# A nanobody against a Sigma-70 family RNA polymerase sigma factor

Target, Sigma-70 family RNA polymerase sigma factor (possibly one domain of it): MYVIDNEQYTILKETAAKFIPAEDLDDLVHEVFLQLYESPEKLKKLIKNNNLKWYFIRTCKNNYYSKTSKYHYKYRRLHKEITFTNDLMRYNFVLKTEKIYFIKDSELINKLLEELYWYDRELFKLYVLGDNDGKSYTYSSLSKKTKISRMNIYITIKKVKKHIKNRLKEIRNGL

Starting nanobody (VHH), numbered sequentially along the chain rather than by an antibody scheme: QVQLQESGGGLVQAGGSLRLSCAASGNTDSINVMGWYRQAPGKEREFVAAIFILGLAFYADSVKGRFTISRDNAKNTVYLQMNSLKPEDTAVYYCASGPDRYWGQGTQVTVSS

Modelled complex:
Amino acid sequence: MYVIDNEQYTILKETAAKFIPAEDLDDLVHEVFLQLYESPEKLKKLIKNNNLKWYFIRTCKNNYYSKTSKYHYKYRRLHKEITFTNDLMRYNFVLKTEKIYFIKDSELINKLLEELYWYDRELFKLYVLGDNDGKSYTYSSLSKKTKISRMNIYITIKKVKKHIKNRLKEIRNGL
Amino acid sequence: QVQLQESGGGLVQAGGSLRLSCAASGNTDSINVMGWYRQAPGKEREFVAAIFILGLAFYADSVKGRFTISRDNAKNTVYLQMNSLKPEDTAVYYCASGPDRYWGQGTQVTVSS
């Protein structure tokens, strides 16, 4: 019997969060996991063939797109039309998967980012804030633009998120 | 190991232009990104610009529109074209590369009024 562990679940959900709005994320991800567990032989094959992540993401996209293709197209246009008024809103949007929220103080997050190795910090900032032309990136599109593998980008972003989470925990405990 | 060598620094009047170069040598196949940081006296090192091997470039807000970063892949060299220079641009400019940590020795840029 193949089982999706908590770490794998979190990775898959975080990946889906890049193209599914937060208000729909939990319901859609839950629905796709239910479909997988209701088809245990398919799940077994996907795990054995190392295809689970690819199938999960494609299935999320297909379920979301086919039911809400106008919404999916509108979501991309809406995302371009949504003007984040400051960097803090962009950071909060990305960091919500770690249940991290900064209120009214982008200086704190900048200080935490300055504790990191410059490569990790700058790659994270590029992912979160986009380039100077205002283009948003997925792991795939950023990988194509940088020649960095999708996995290495994911690992870097995860490392930065963990650093921020741990440092905030330390700061709050020292109050 | 990677070695980074900056050049092109100097003294220039406000409103002038300067072009910095950074040549990479050694194990250059390990480099995905090269860029520039600067440090003014008594201040922390700050980001200026960076460019990935495939040409994606990005800039600090304070230099956007005035500075242009470019790359010559055949020479493993990046350039920083600095236009409309201001006295506040006075700093030691450092070349950096990643993902592994390498820094150049720095080159002084001084912008006089």

All structures and binding outcomes here come from computation; none has been measured.

## L54G

Of the two, the parent and the L54G variant, neither is predicted to be the better binder, and the parent stays as it is. Leu54, in the nanobody's CDR2, packs on the target's Lys147. Gly54 gives up that side chain, but its backbone hydrogen-bonds with the backbone of Thr146. Elsewhere, Phe52 picks up Leu123, while backbone hydrogen bonds from Pro99 and Arg101 to Tyr117 disappear. These gains and losses may roughly cancel.

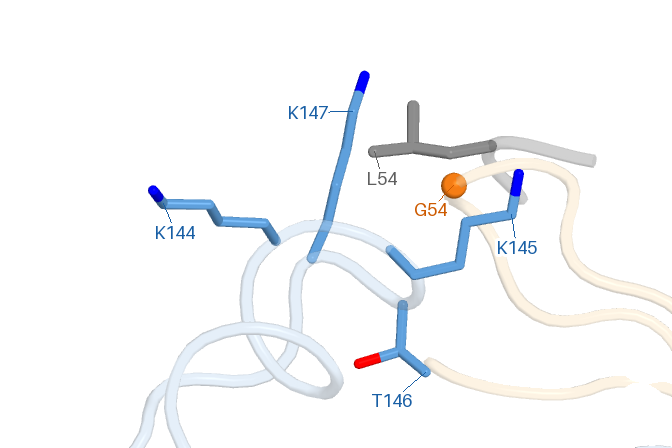
L54G in CDR2 near target residues Thr146 and Lys147, with the old side chain in gray, the new one in orange and the target's residues in blue. Throughout, dashed lines are the polar contacts of just the one model drawn; the text goes by what most predictions agree on, which may be fewer bonds.

## R101S

As far as binding the target goes, R101S is predicted to be detrimental, and the parent is kept. Arg101 sits in CDR3, where its backbone hydrogen-bonds to the target's Tyr117 and its side chain lies against the same residue. The model does not place Ser101 with any confidence. Ser is much smaller than Arg, so it probably covers less of the Tyr117 ring.

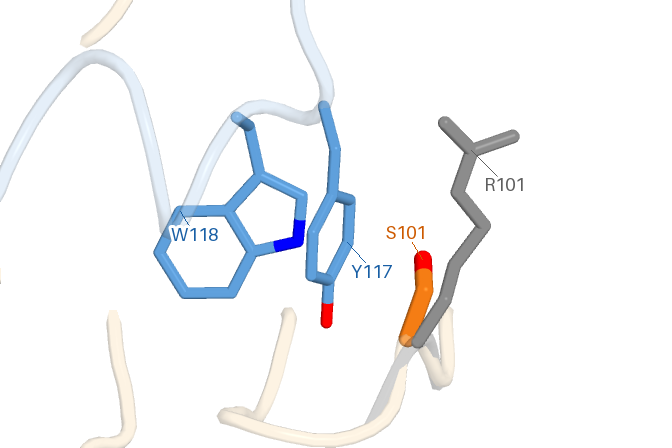
R101S in CDR3, beside target residues Tyr117 and Trp118.

## Y59S

The Y59S variant is predicted to engage the target less strongly than the parent does, so it is set aside. Tyr59, at the end of CDR2, contributes a backbone hydrogen bond to the target's Asn132. Ser59 could in principle make the same bond, but its position is uncertain in the model. Losing the large aromatic ring may unsettle this stretch, though the contacts alone do not show why.

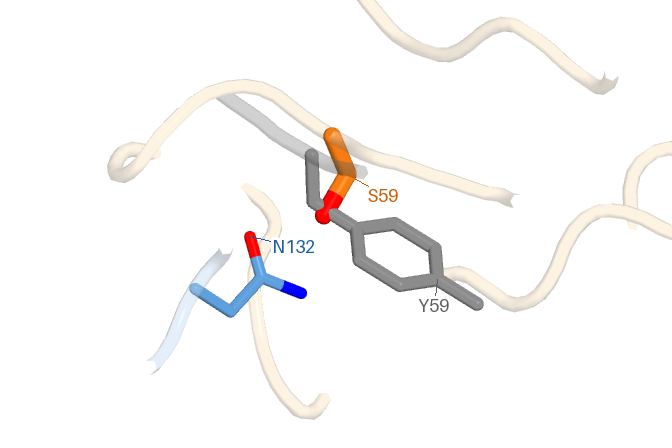
Y59S at the end of CDR2, beside target residue Asn132.

## N32Y and S97E

Of the two, the parent and the N32Y, S97E variant, the better predicted binder is the parent, which carries on unchanged. Asn32, in CDR1, packs on the target's Ile148. Ser97, in CDR3, makes only slight contact with Tyr117 and Trp118. Neither Tyr32 nor Glu97 settles into a reliable position. A charged Glu beside two aromatic residues may be unfavorable, but the substitutions come together and the loss cannot be divided between them.

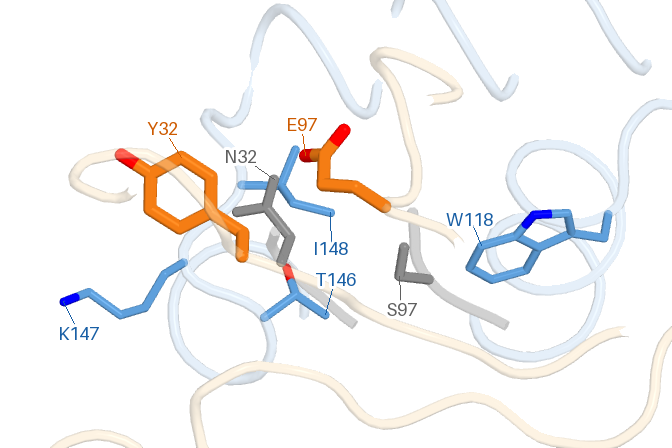
N32Y in CDR1 and S97E in CDR3, with target residues Trp118, Thr146, Lys147 and Ile148.

## G98A

As far as binding the target goes, G98A is predicted to be detrimental, and the parent remains. Gly98 lies in CDR3, lightly touching the target's Tyr117, Trp118 and Tyr119. Ala adds only a methyl group, yet the model no longer gives a dependable placement here. The likely reading is that this close to three large aromatic residues, there is little room for any side chain.

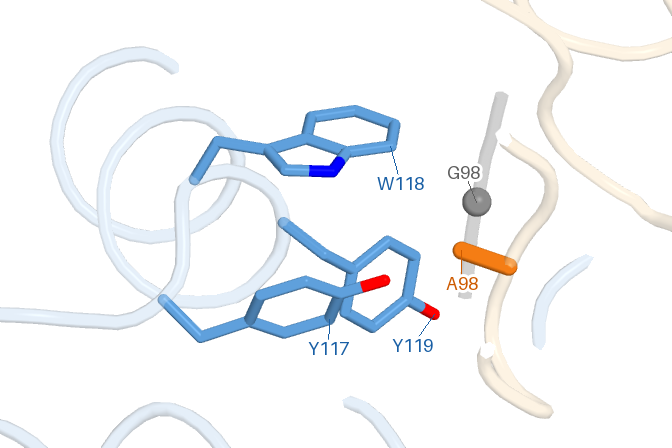
G98A in CDR3, facing target residues Tyr117, Trp118 and Tyr119.

## R101K

The R101K variant is predicted to engage the target less strongly than the parent, which is retained. Arg101 again starts with its backbone hydrogen bond to Tyr117 and its packing on that residue; Lys101 has no trustworthy pose. Lys keeps the positive charge and much of the length, so those two features do not seem to be enough. Arg's flat, wider end group may suit the Tyr117 ring better.

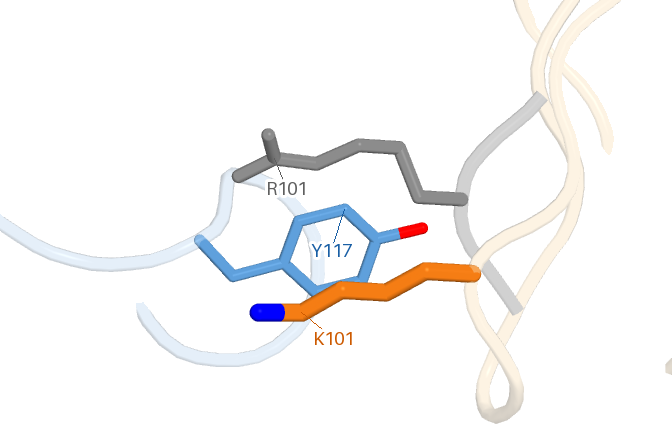
R101K in CDR3, beside target residue Tyr117.

## P99F

Of the two, the parent and the P99F variant, the parent is the better predicted binder and stays in place. Pro99, in CDR3, makes a backbone hydrogen bond to the target's Tyr117 and packs on Tyr119. Phe99 is greasy and aromatic, which might seem to suit Tyr119, but its placement is unclear. It is also bulkier than Pro and lacks its rigidity, and either difference could disturb the loop.

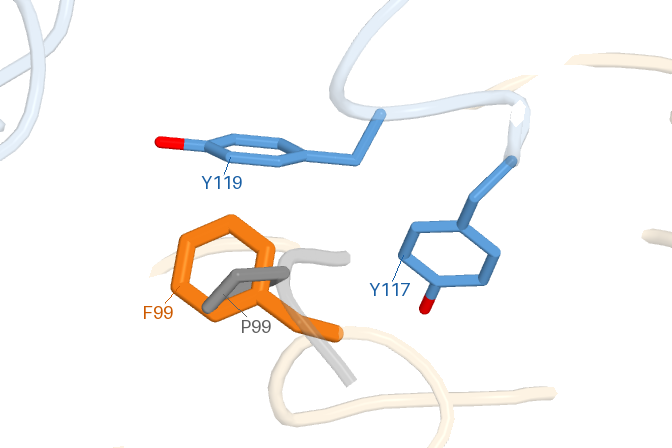
P99F in CDR3, near target residues Tyr117 and Tyr119.

## F58L

As far as binding the target goes, F58L is predicted to be beneficial, and this variant becomes the new parent. Phe58, in CDR2, packs on the target's Leu126; Leu58 keeps that contact and adds Asp131. Nearby, Phe52 gains Leu123, and Leu56 exchanges Tyr137 for Leu126. The backbone hydrogen bonds from Pro99 and Arg101 to Tyr117 are lost, so the gain is not free. A smaller greasy side chain probably fits better against Leu126.

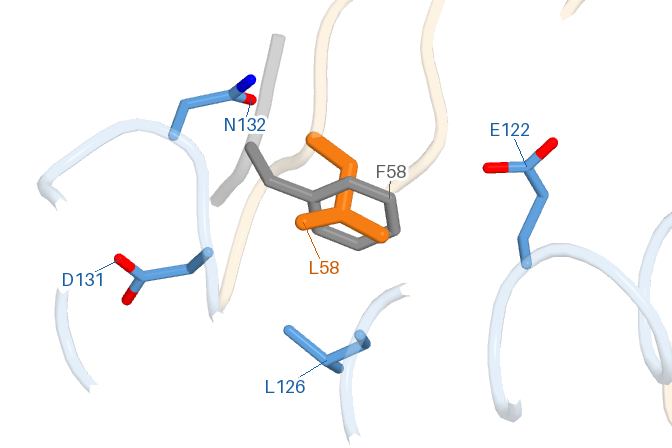
F58L in CDR2, with target residues Glu122, Leu126, Asp131 and Asn132.

## L58K

The L58K variant is predicted to engage the target far less strongly than the parent does, and Leu58 is kept. Leu58 packs on the target's Leu126 and Asp131. Lys58 could in principle attract the negative Asp131, but no such contact is resolved with confidence. Placing a positive charge against greasy Leu126 is a plausible reason for the large predicted loss.

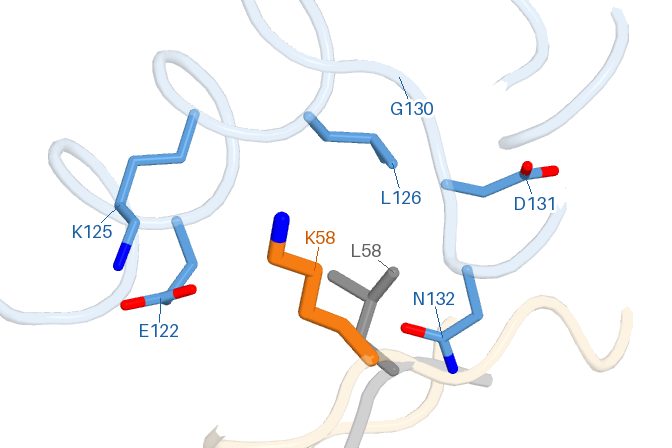
L58K in CDR2, with target residues Leu126 and Asp131 among those drawn.

## L54G, with Leu58 in place

Of the two, the parent and the L54G variant, the variant is now the better predicted binder, and it becomes the new parent. Leu54 packs on the target's Thr146 and Lys147; Gly54 replaces this with a backbone-to-backbone hydrogen bond to Thr146. In CDR1, the side chain of Asn32 drops its hydrogen bond to the backbone of Thr146 and instead hydrogen-bonds to and packs on Tyr119. The same substitution is neutral when residue 58 is Phe, so its benefit appears to depend on its surroundings.

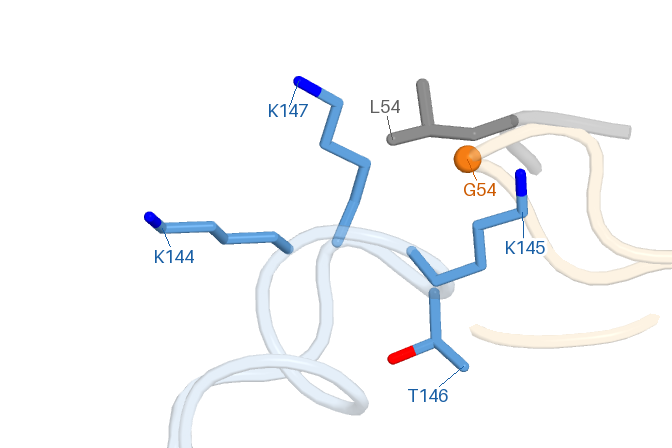
L54G in CDR2 in the Leu58 background, near target residues Thr146 and Lys147.

## N32W and V33I

As far as binding the target goes, N32W and V33I together are predicted to be beneficial, and both are carried forward in the new parent. In CDR1, Asn32 hydrogen-bonds to the target's Tyr119 and packs on Tyr119 and Ile148. Trp32 loses the hydrogen bond but packs on both residues and on Asn152. Ile33 keeps Val33's contacts with Trp118 and Tyr119, while Leu58 loses Asp131. Trp's broad surface may outweigh the lost polar contact, but this pair does not separate the two contributions.

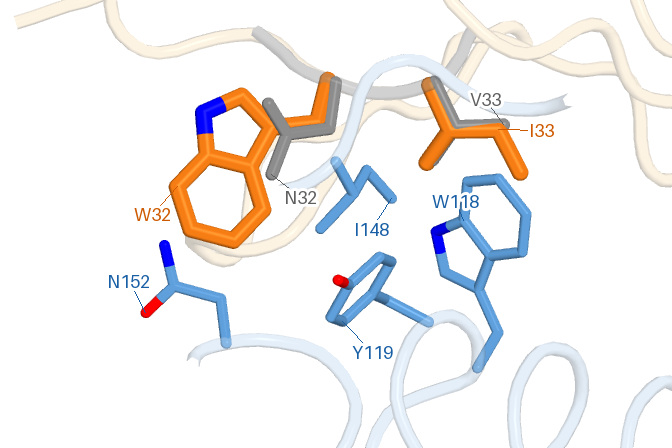
N32W and V33I in CDR1, with target residues Trp118, Tyr119, Ile148 and Asn152.

## W32V

The W32V variant is predicted to engage the target less strongly than the parent, so Trp32 stays. Trp32 packs on the target's Tyr119, Ile148 and Asn152; Val32 holds the first two and loses Asn152. Val is also greasy, so the difference probably lies in size: it has less surface to offer. With Ile33 unchanged, this comparison isolates a predicted benefit of Trp over Val at position 32.

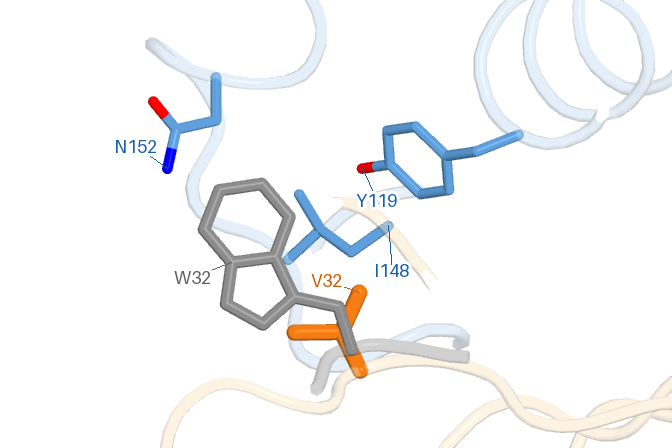
W32V in CDR1, with target residues Tyr119, Ile148 and Asn152.

## T28I

Of the two, the parent and the T28I variant, neither is predicted to be the better binder, and the parent is unchanged. Thr28 lies in CDR1 but has no steady contact with the target, and neither does Ile28. Exchanging a polar side chain for a greasy one probably matters little to binding where the target is out of reach.

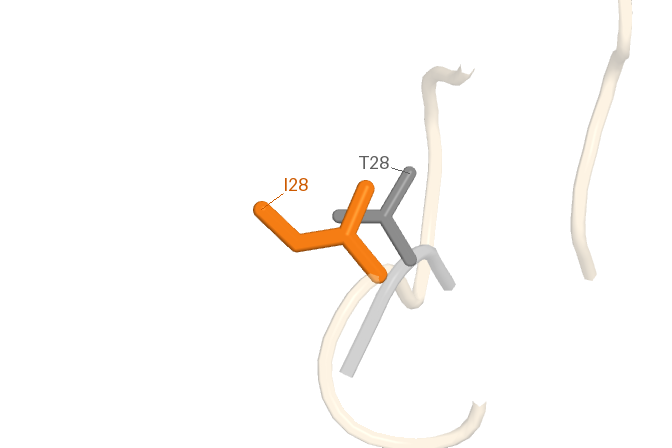
T28I in CDR1, where no target residue is close enough to be drawn.

## P99H

As far as binding the target goes, P99H is predicted to be strongly detrimental, and Pro99 is kept. In this parent, Pro99 packs on the target's Tyr119. His99 cannot be placed reliably. Like Phe, His is larger and more flexible than Pro, which may again disturb this part of CDR3.

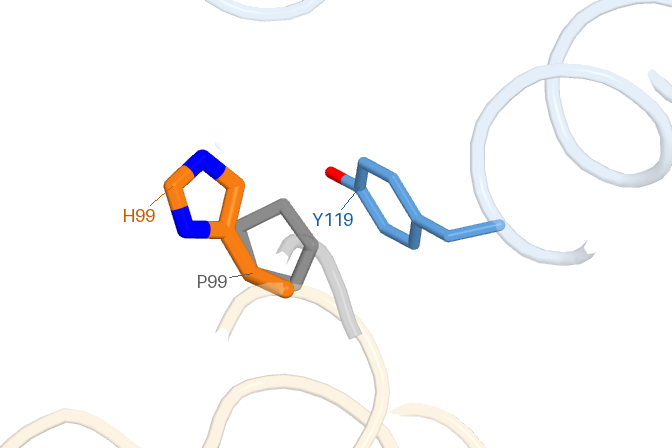
P99H in CDR3, beside target residue Tyr119.

## Y59S and A96W

The Y59S, A96W variant is predicted to engage the target far less strongly than the parent does, and neither substitution is kept. Tyr59 supplies its backbone hydrogen bond to the target's Asn132, and Ala96, in CDR3, packs on Trp118. Both replacements are poorly defined in the model. Trp96 may be too bulky for the space Ala fills, but Y59S is also unfavorable alone in the starting design, so the blame cannot be assigned.

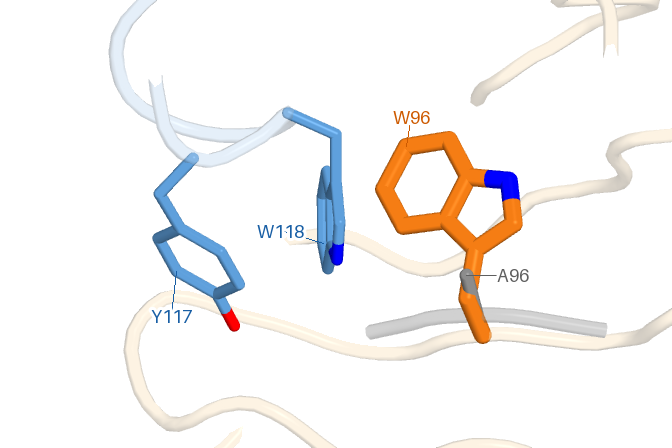
A96W in CDR3, with target residues Tyr117 and Trp118.

## I33K

Of the two, the parent and the I33K variant, the parent is by far the better predicted binder, and Ile33 remains. Ile33 packs on the target's Trp118 and Tyr119, and Lys33 is modelled touching the same two residues. The contacts therefore do not register the loss. The likely difference is chemical: Lys brings a positive charge to a place where a greasy side chain sits against aromatic residues.

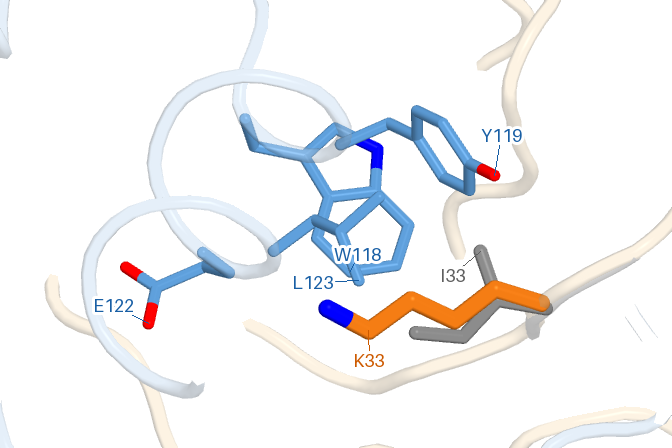
I33K in CDR1, with target residues Trp118, Tyr119, Glu122 and Leu123.

## G35D and G98I

As far as binding the target goes, G35D and G98I together are predicted to be strongly detrimental, and the parent stands. Gly35, in CDR1, lightly touches the target's Trp118; Gly98, in CDR3, brushes Tyr117, Trp118 and Tyr119. Neither Asp35 nor Ile98 has a dependable pose. Both put bulk where Gly has none, and Asp also adds charge, but their separate effects are unknown.

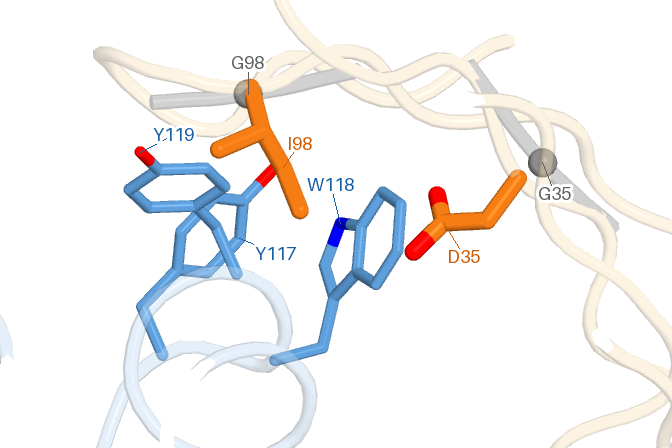
G35D and G98I, laid onto the earlier design's pose, with target residues Tyr117, Trp118 and Tyr119.

## The best design

The best design carries F58L, L54G, N32W and V33I, and is predicted to bind far better than the starting nanobody. Its modelled interface is moderately confident.

Final nanobody: QVQLQESGGGLVQAGGSLRLSCAASGNTDSIWIMGWYRQAPGKEREFVAAIFIGGLALYADSVKGRFTISRDNAKNTVYLQMNSLKPEDTAVYYCASGPDRYWGQGTQVTVSS

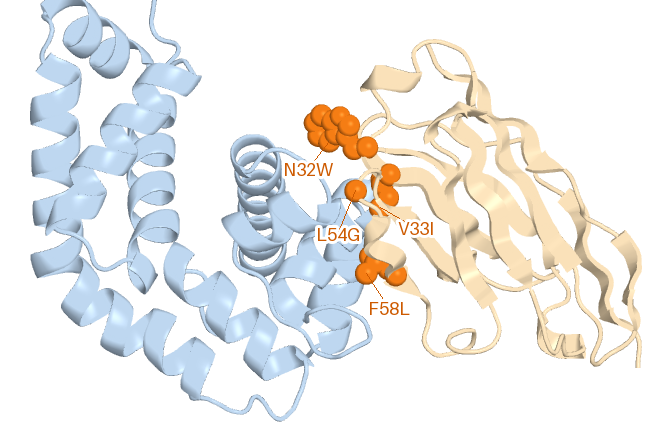
The whole final complex, with the target in pale blue, the binder in pale orange and the side chains that differ from the start as orange spheres.

## What this target wants from a binder

The predictions favor a greasy, closely fitted surface against the target's Tyr117, Trp118, Tyr119, Leu123, Leu126 and Ile148, with polar contacts around it. In CDR1, position 32 favors a broad aromatic side chain: Trp is predicted to beat Val, although Tyr fails when paired with S97E. Position 33 suits Ile, with Lys strongly disfavored; whether Ile improves on Val is untested on its own.

In CDR2, position 58 wants a medium-sized greasy residue, with Leu favored over Phe and far over Lys. Gly54 is worth keeping alongside Leu58, where its backbone meets Thr146. Tyr59 also looks worth keeping, though its visible contact comes only from the backbone.

In CDR3, keep Arg101 against Tyr117, since neither Ser nor Lys replaces it well, and keep Pro99 against Tyr119, since Phe and His both lose. Gly98 should stay small: even Ala is predicted to hurt. Bulk at positions 35 and 96, and charge at 35 and 97, are best treated with caution, because those substitutions were tried only in pairs.

Several framework contacts also support the modelled interface, though none was varied. Tyr37 packs on Trp118 and hydrogen-bonds to Arg121, Phe47 packs on Glu122, and Lys64 reaches the backbone of Asn132 and forms a salt bridge with Asp133. Position 28, by contrast, appears free to change without much effect on binding.